Our target was small, acid-soluble spore protein N, from Bacillaceae.

Its sequence: MPYRKDKQQAFQAAEQAVAEATQAVGNIDSYPADAGAHIKRAEKEINEAEQQINKALTISSEHQHQQLDQYQQTIANLKQQLPNE

The starting minibinder: SLEAARRRSIRRTVRILMPLIKNNPDAFRAAIKEVFKGEGVEEEAEAAANEMTEESIVRLLMKRPDLKEAFINALLSQVAAQ

Predicted complex (target, then binder):
């Protein structure tokens, strides 16, 4: 069923992007001598996760929207954890 | 110290995920079982599953920091499966 597969792929991409962004933010604390590089990586992963969530929202079901809203809240928490300039 | 940096990293990760965990307790418990069953941390895993607190989960991940990524992946996958 091509329509269902596309929705599943988009949702799975958003899941993976959120996981990678979460790990990237955690790595800032793991490597304090290289914090600047890890901050830049985390910003990139957060941006990628936002893009994947937005893409998934355009084609997902109402049930998946509830889960994607929770992912958006997770991304908002990640942004709040990033150091300011 | 390396241990202090590891604990800060794990605590930040858990704090970020805590709202997702609180909103999805069955998914969290399934992820705990999936990742930590048979890994030598049964007391800590049971405590994390029952208490669902930042400190209990940090304690678990500090015992097995090598399983942190597996836990993050399992949690998000279980949330999606609900």
């Amino acid at each position: 069923m091509p329509y269902r597969k596309d929705k599943q792929q988009a949702f799975q991409a958003a899941e993976q992007a959120v996981a990678e962004a979460t790990q990237a933010v955690g790595n800032i604390d793991s490597y304090p001598a290289d914090a600047g590089a890890h901050i830049k990586r985390a910003e990139k992963e957060i941006n990628e996760a936002e893009q994947q969530i937005n893409k998934a929202l355009t084609i997902s079901s109402e049930h998946q929207h509830q889960q994607l809203d929770q992912y958006q809240q997770t991304i908002a928490n990640l942004k709040q954890q990033l150091p300011n300039e | 110290s390396l241990e202090a940096a590891r604990r800060r990293s794990i605590r930040r990760t858990v704090r970020i995920l805590m709202p997702l965990i609180k909103n999805n307790p069955d998914a969290f418990r399934a992820a705990i079982k999936e990742v930590f069953k048979g890994e030598g941390v049964e007391e800590e895993a049971e405590a994390a599953a029952n208490e669902m607190t930042e400190e209990s989960i940090v304690r678990l991940l500090m015992k097995r920091p090598d399983l942190k990524e597996a836990f993050i992946n399992a949690l998000l996958s279980q949330v999606a499966a609900q």

Nothing was measured in a lab: every structure and every outcome here was a computer prediction.

The first mutant carried Q82H, at the binder's C-terminal tip, where Gln82 only grazed the target's His63 and Gln67. It was predicted to be tolerated, with no real gain, so the starting sequence remained the best design so far. The backbone of His82 made a hydrogen bond to the target's His63, but a bond at a presumably mobile chain end may have been worth little.

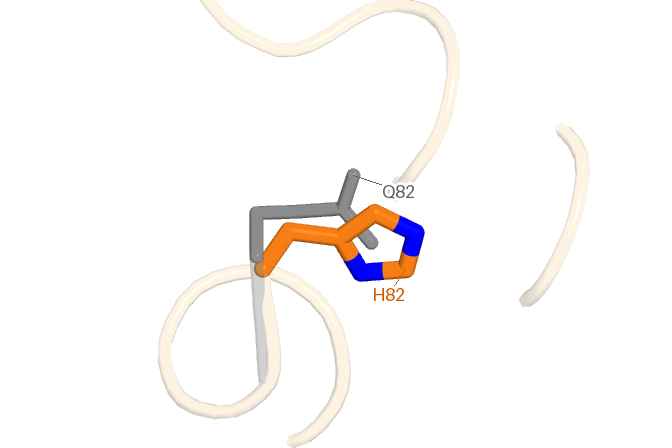
Q82H with no target residue near enough to draw, the close-ups using gray for old side chains, orange for new ones and blue for the target. Dashes in these pictures mark polar contacts in a single prediction; only those that persist from model to model count as bonds in the text.

V79A shortened a side chain in the binder's helix 5, where Val79 hydrogen-bonded through its backbone to the target's Gln67. This mutant was predicted to bind more weakly and was dropped. Ala79 hardly reached Gln67, which suggested that valine's bulk had helped position the backbone for that bond.

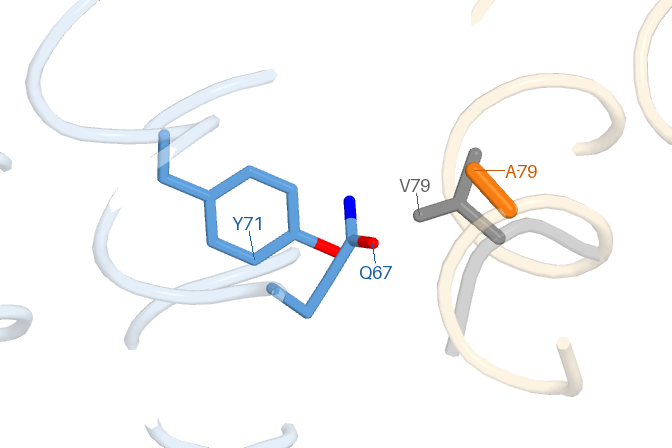
V79A beside the target's Gln67 and Tyr71.

Next, S9A, R12Q and I72N came together. In binder helix 1, Ser9 hydrogen-bonded to the target's Ser30 and Gly26 backbone. Arg12 lay against the target's Val25, Asp29 and Gln81, forming a salt bridge with Asp29 and hydrogen bonds to both the side chain and backbone of Gln81. In helix 5, Ile72 rested on the target's Ala19 and Thr22. The combination was computed to be highly unfavorable and was discarded. No reliable bound arrangement emerged, and this mutant alone could not say which mutation was to blame.

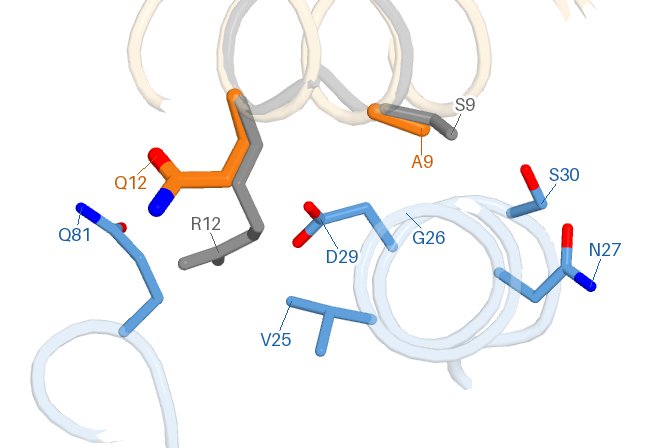
R12Q and S9A laid onto the earlier design's pose, near the target's Gly26, Asp29, Ser30 and Gln81.

A5E put an acid into helix 1, where Ala5 lightly brushed the target's Asp29 and Ser30. The prediction was weaker binding, so alanine stayed. Glu5 did pick up a contact with the target's Pro32, but bringing a negative charge near Asp29 may have cost more than that contact returned.

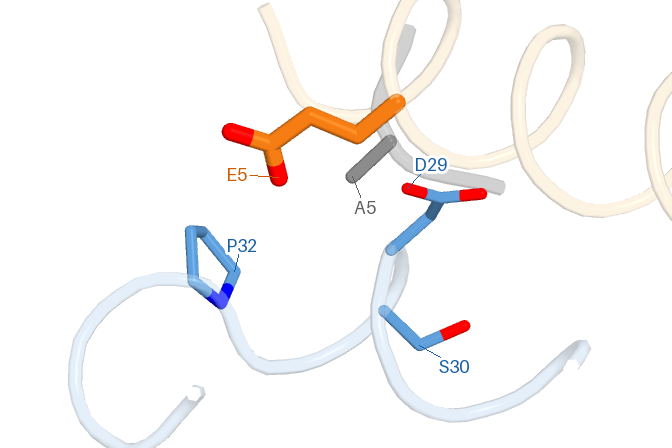
A5E with the target's Asp29, Ser30 and Pro32.

Another mutant combined A5F, R12M and E69Q. Ala5 sat at the edge of the interface, Arg12 held the target's Asp29 and Gln81, and Glu69, in helix 5, leaned on the target's Gln23. The set was predicted to be severely damaging and was not kept. The binder could not be placed with confidence. Methionine's inability to form a salt bridge was a plausible cause, though the other mutations could have contributed.

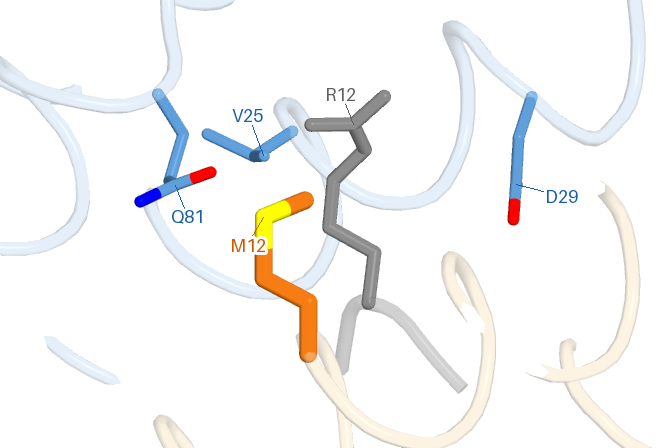
R12M among the target's Val25, Asp29 and Gln81.

Then came R15T, I16L and N24H. In helix 1, Arg15 just reached the target's Gln81, and Ile16 nestled against its Val25, Leu78 and Gln81; in the following binder loop, Asn24 hydrogen-bonded to the target's Gln70. This mutant was predicted to bind far more weakly and was set aside. There was no trustworthy pose to inspect. Leucine's different branching or the loss of the asparagine's bond might have mattered, but the effects could not be separated.

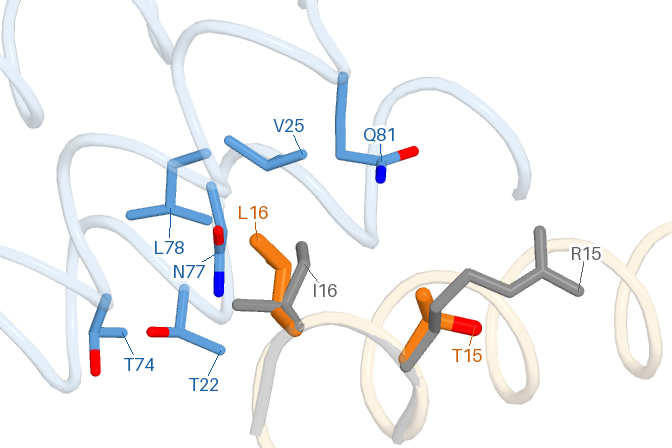
I16L and R15T laid onto the earlier design's pose, by the target's Val25, Asn77, Leu78 and Gln81.

R12A, on its own, replaced the arginine that spanned the target's Val25, Asp29 and Gln81. It was computed to be strongly unfavorable, and Arg12 stayed. The complex had no dependable geometry, probably because a methyl group offered neither the reach nor the charge to tie two target helices to the binder.

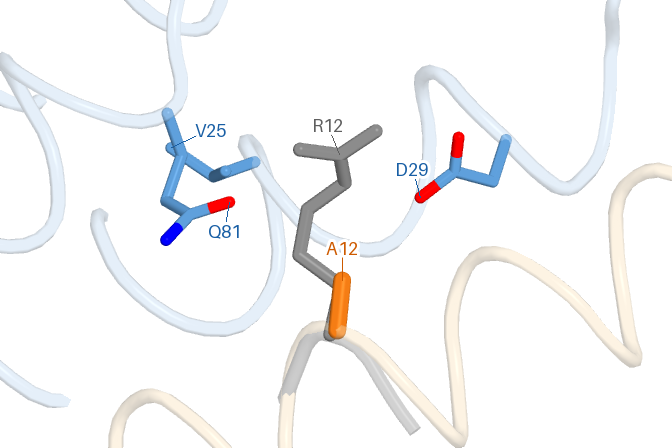
R12A placed on the earlier design's pose, with the target's Val25, Asp29 and Gln81.

With S9E, a longer, charged side chain replaced the serine that bonded to the target's Gly26 and Ser30. Much weaker binding was predicted, and the mutation was rejected. Its contacts were too uncertain to read. Glutamate may have been too large for this close approach, and it would also have brought a like charge toward the target's Asp29.

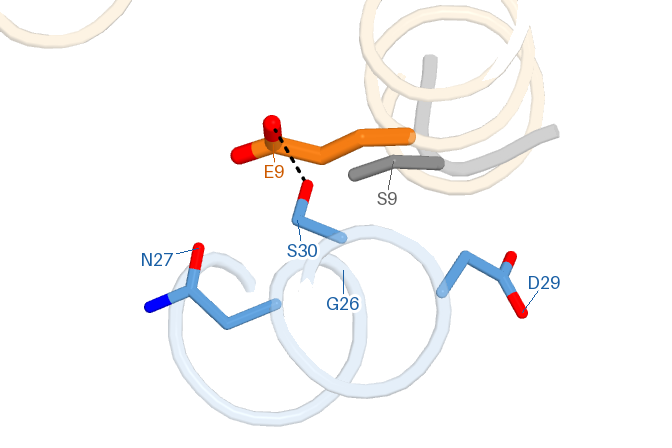
S9E facing the target's Gly26, Asn27, Asp29 and Ser30.

R12Q was then tried alone, putting a neutral amide in place of the arginine paired with the target's Asp29 and Gln81. It was predicted to be very damaging and went no further. No convincing pose was found. Hydrogen-bonding ability apparently could not substitute for arginine's length and charge, and this mutation by itself was enough to give a loss as large in kind as its earlier triple mutant.

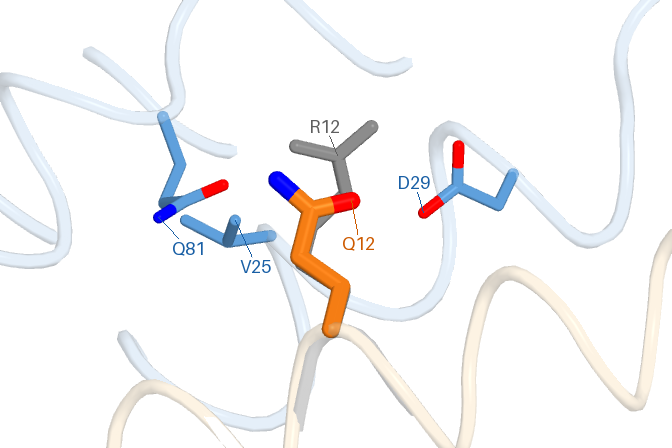
R12Q set onto the earlier design's pose, alongside the target's Val25, Asp29 and Gln81.

S9N offered an uncharged amide where the serine had hydrogen-bonded to the target's Gly26 and Ser30. The mutant was computed to be highly unfavorable, so Ser9 was retained. Again the binder's placement was unresolved. Since neutral asparagine fared badly as well as glutamate, size looked a likelier common cause than charge.

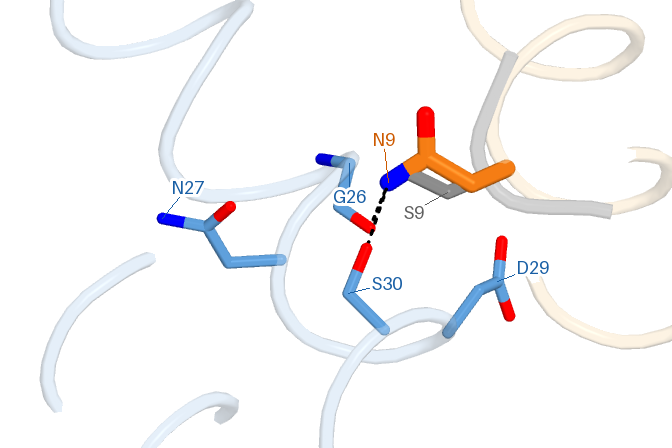
S9N next to the target's Gly26, Asn27, Asp29 and Ser30.

I16E, N24L and A80M arrived as a group. Ile16 had touched the target's Val25, Leu78 and Gln81, and Asn24 its Gln70. Ala80, in helix 5, had sat against the target's Phe11 and Glu15, with a backbone hydrogen bond to Gln67. The group was predicted to bind more weakly and was left behind. Without a reliable pose, any cause was a guess, though putting a charge against valine and leucine was a natural suspect.

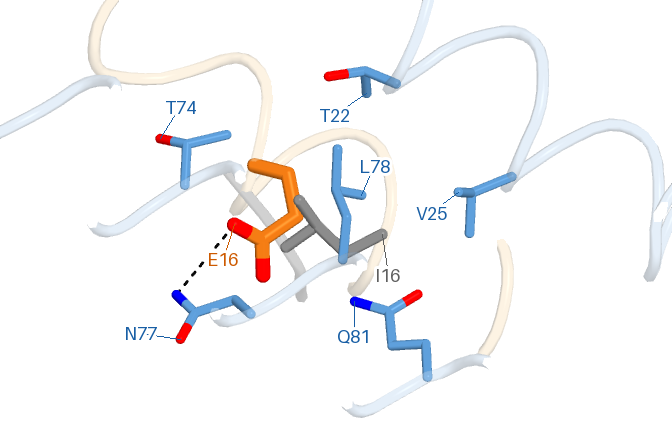
I16E amid the target's Thr22, Val25, Thr74, Asn77, Leu78 and Gln81.

R12I exchanged the arginine, with its bonds to the target's Asp29 and Gln81, for a branched hydrocarbon. This was computed to be unfavorable, though less so than alanine or glutamine, and the starting sequence remained the best design so far. Ile12 still lay against Asp29 and Gln81, but made no salt bridge or hydrogen bonds. Its bulk seemed to preserve part of arginine's role.

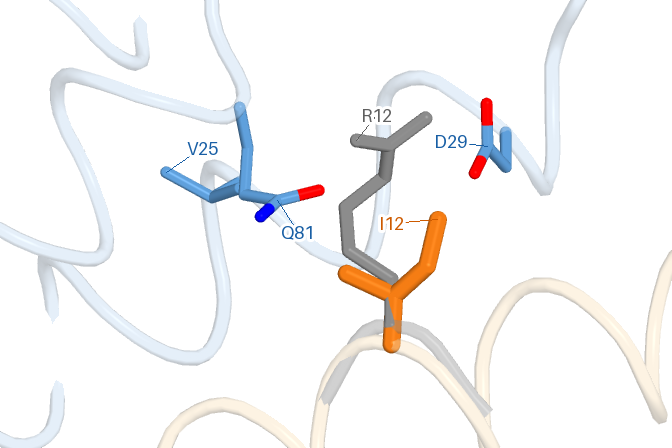
R12I with the target's Val25, Asp29 and Gln81.

E69D removed one methylene from the helix 5 glutamate that rested on the target's Gln23. This mutant was predicted to bind far more tightly, and it became the best design so far. Asp69 still contacted Gln23, while the binder's Asn73, one turn along, gained a hydrogen bond to that same residue. The shorter acid may have let the helix settle more comfortably against the target.

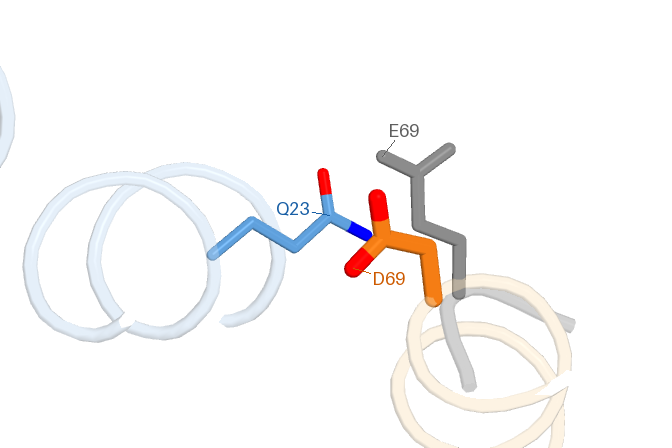
E69D beside the target's Gln23.

On that new background, S9A took the hydroxyl off the serine that bonded to the target's Gly26 and Ser30. It was predicted to be damaging and was not carried forward. Ala9 merely touched the target's Asp29. Elsewhere, the binder gained backbone hydrogen bonds from Asp69 to the target's Gln23 and from Ser77 to its Glu15, and lost one from Ile16 to its Asn77. Being small was apparently not enough at position 9; the hydroxyl seemed to count too.

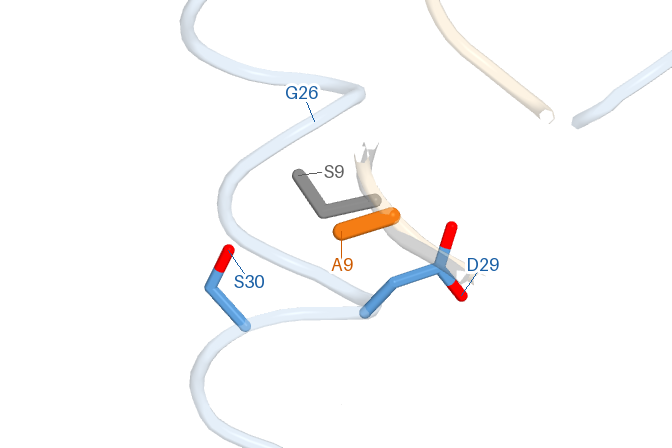
S9A near the target's Gly26, Asp29 and Ser30.

R8E, R12L and L76Q changed both contacting helices. Arg8 had leaned on the target's Asp29, Arg12 had bonded to Asp29 and Gln81, and Leu76 had covered the target's Val18 and Tyr71, with a backbone hydrogen bond to the tyrosine. Far weaker binding was predicted, and all three were dropped. No credible pose remained. Removing two positive charges near Asp29 and making a hydrophobic contact polar could each have hurt.

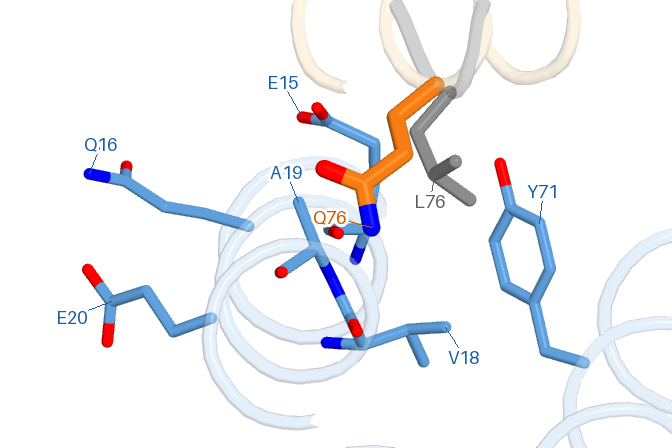
L76Q laid onto the earlier design's pose, near the target's Glu15, Val18, Ala19 and Tyr71.

N73K replaced the helix 5 asparagine that hydrogen-bonded to the target's Gln23. The mutation was computed to be favorable and joined E69D in the best design so far. Yet Lys73 lost that bond and only skimmed the target's Glu15, Gln16, Ala19 and Gln23. The contacts did not explain the gain, although a longer-range attraction to Glu15 was conceivable.

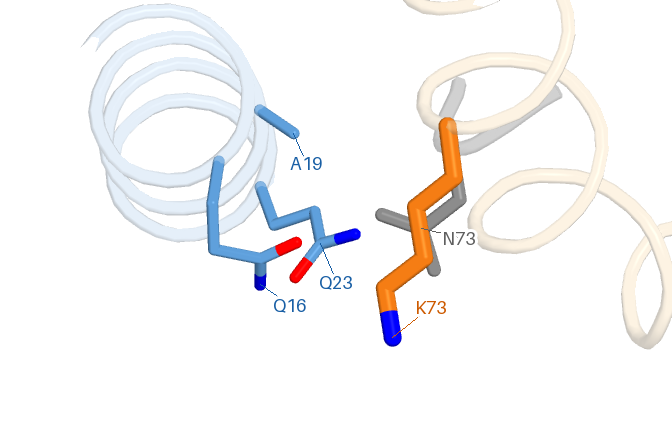
N73K with the target's Gln16, Ala19 and Gln23.

A80Y introduced an aromatic ring where Ala80 touched the target's Phe11 and made a backbone hydrogen bond to its Gln67. Predicted binding was essentially unchanged, so alanine stayed. Tyr80 kept the same contacts, suggesting that this spot had room for a larger side chain but offered little reward for one.

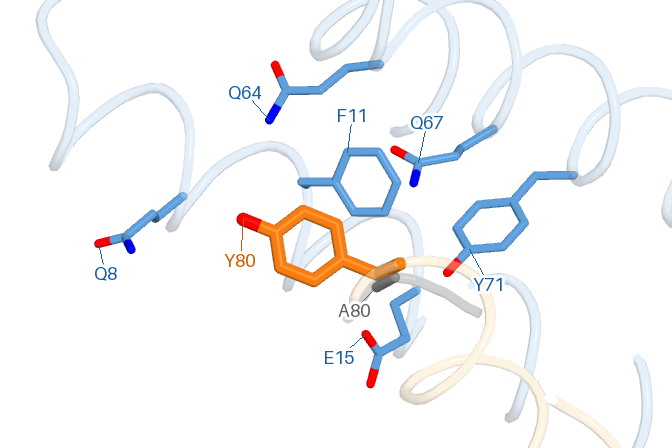
A80Y among the target's Phe11, Glu15, Gln67 and Tyr71.

The next mutant carried R8K, N23Q and L76I. In helix 1, Arg8 lay on the target's Asp29 and Asn23 scarcely met its Gln70. Leu76 contacted the target's Val18, Ala19 and Tyr71. Together the mutations were predicted to be advantageous, and all three entered the best design so far. The binder's Lys8 and Gln23 kept their predecessors' contacts, as did Ile76, which also reached the target's Glu15. The binder's Lys68 and Asp69 gained hydrogen bonds to the target's Asn27, and the Asp69 backbone bonded to the target's Gln23, while Ser9 lost its bond to Ser30. Helix 5 may have seated better, but no single mutation could be credited.

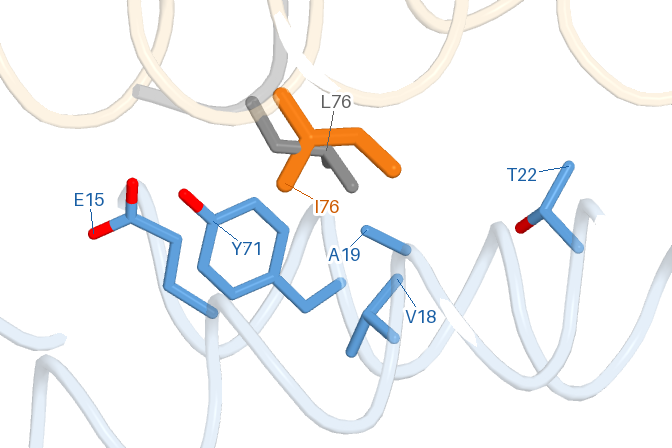
L76I against the target's Glu15, Val18, Ala19, Thr22 and Tyr71.

D69E restored glutamate where Asp69 now engaged the target's Gln23 and Asn27. The reversion was predicted to bind more weakly, and aspartate was kept. Glu69 still touched Gln23 but made neither of aspartate's hydrogen bonds. The binder's Lys68 also lost Asn27, although Ser9 regained the target's Ser30. With the charge unchanged, the shorter side chain had now been favored in two backgrounds, pointing to fit as the reason.

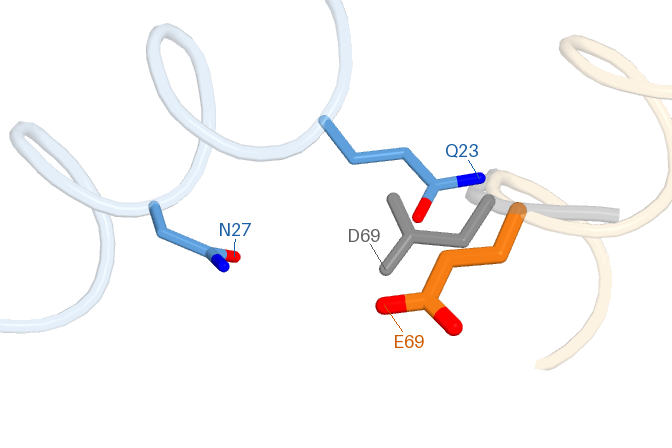
D69E beside the target's Gln23 and Asn27.

The best design overall therefore carried R8K, N23Q, E69D, N73K and L76I. It was predicted to bind far more tightly than the start, with a confidently modelled interface.

Its sequence: SLEAARRKSIRRTVRILMPLIKQNPDAFRAAIKEVFKGEGVEEEAEAAANEMTEESIVRLLMKRPDLKDAFIKALISQVAAQ

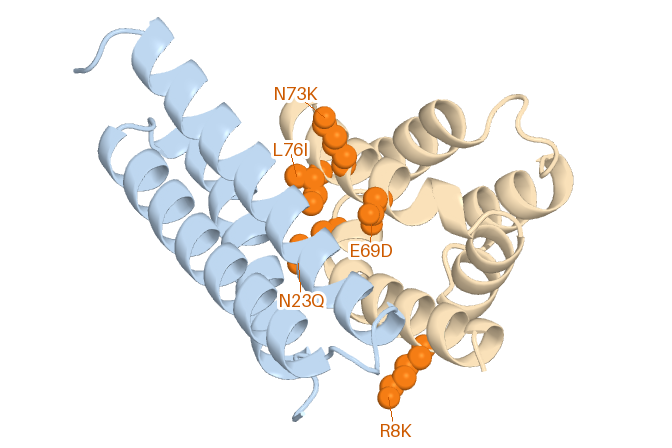
The whole final complex, with the target pale blue, the binder pale orange and side chains that differ from the start as orange spheres.

So what did this target want from a binder? On helix 1, the predictions favored arginine at position 12, long and positive enough to pair with the target's Asp29 while bonding to the Gln81 backbone. They also favored serine at position 9, a small hydroxyl for the target's Gly26 backbone. Ile16 against the target's Val25 and Leu78, and the loop's Asn24 bonded to its Gln70, persisted too, though neither was tested alone.

On helix 5, the predictions favored a short acid at position 69, facing the target's Gln23 and Asn27, lysine over asparagine at 73, and valine over alanine at 79. Hydrophobic Ile72 and Ile76 between them covered the target's Val18, Ala19, Thr22 and Tyr71, though the evidence for both came only from combined mutations. Positions 80 and 82 each tolerated a substitution without benefit.

What the predictions argued against was replacing Arg12, enlarging Ser9 or removing its hydroxyl, lengthening Asp69, and adding acids near the target's Asp29. Less certainly, they also disfavored polar side chains at the binder's hydrophobic positions 16, 72 and 76.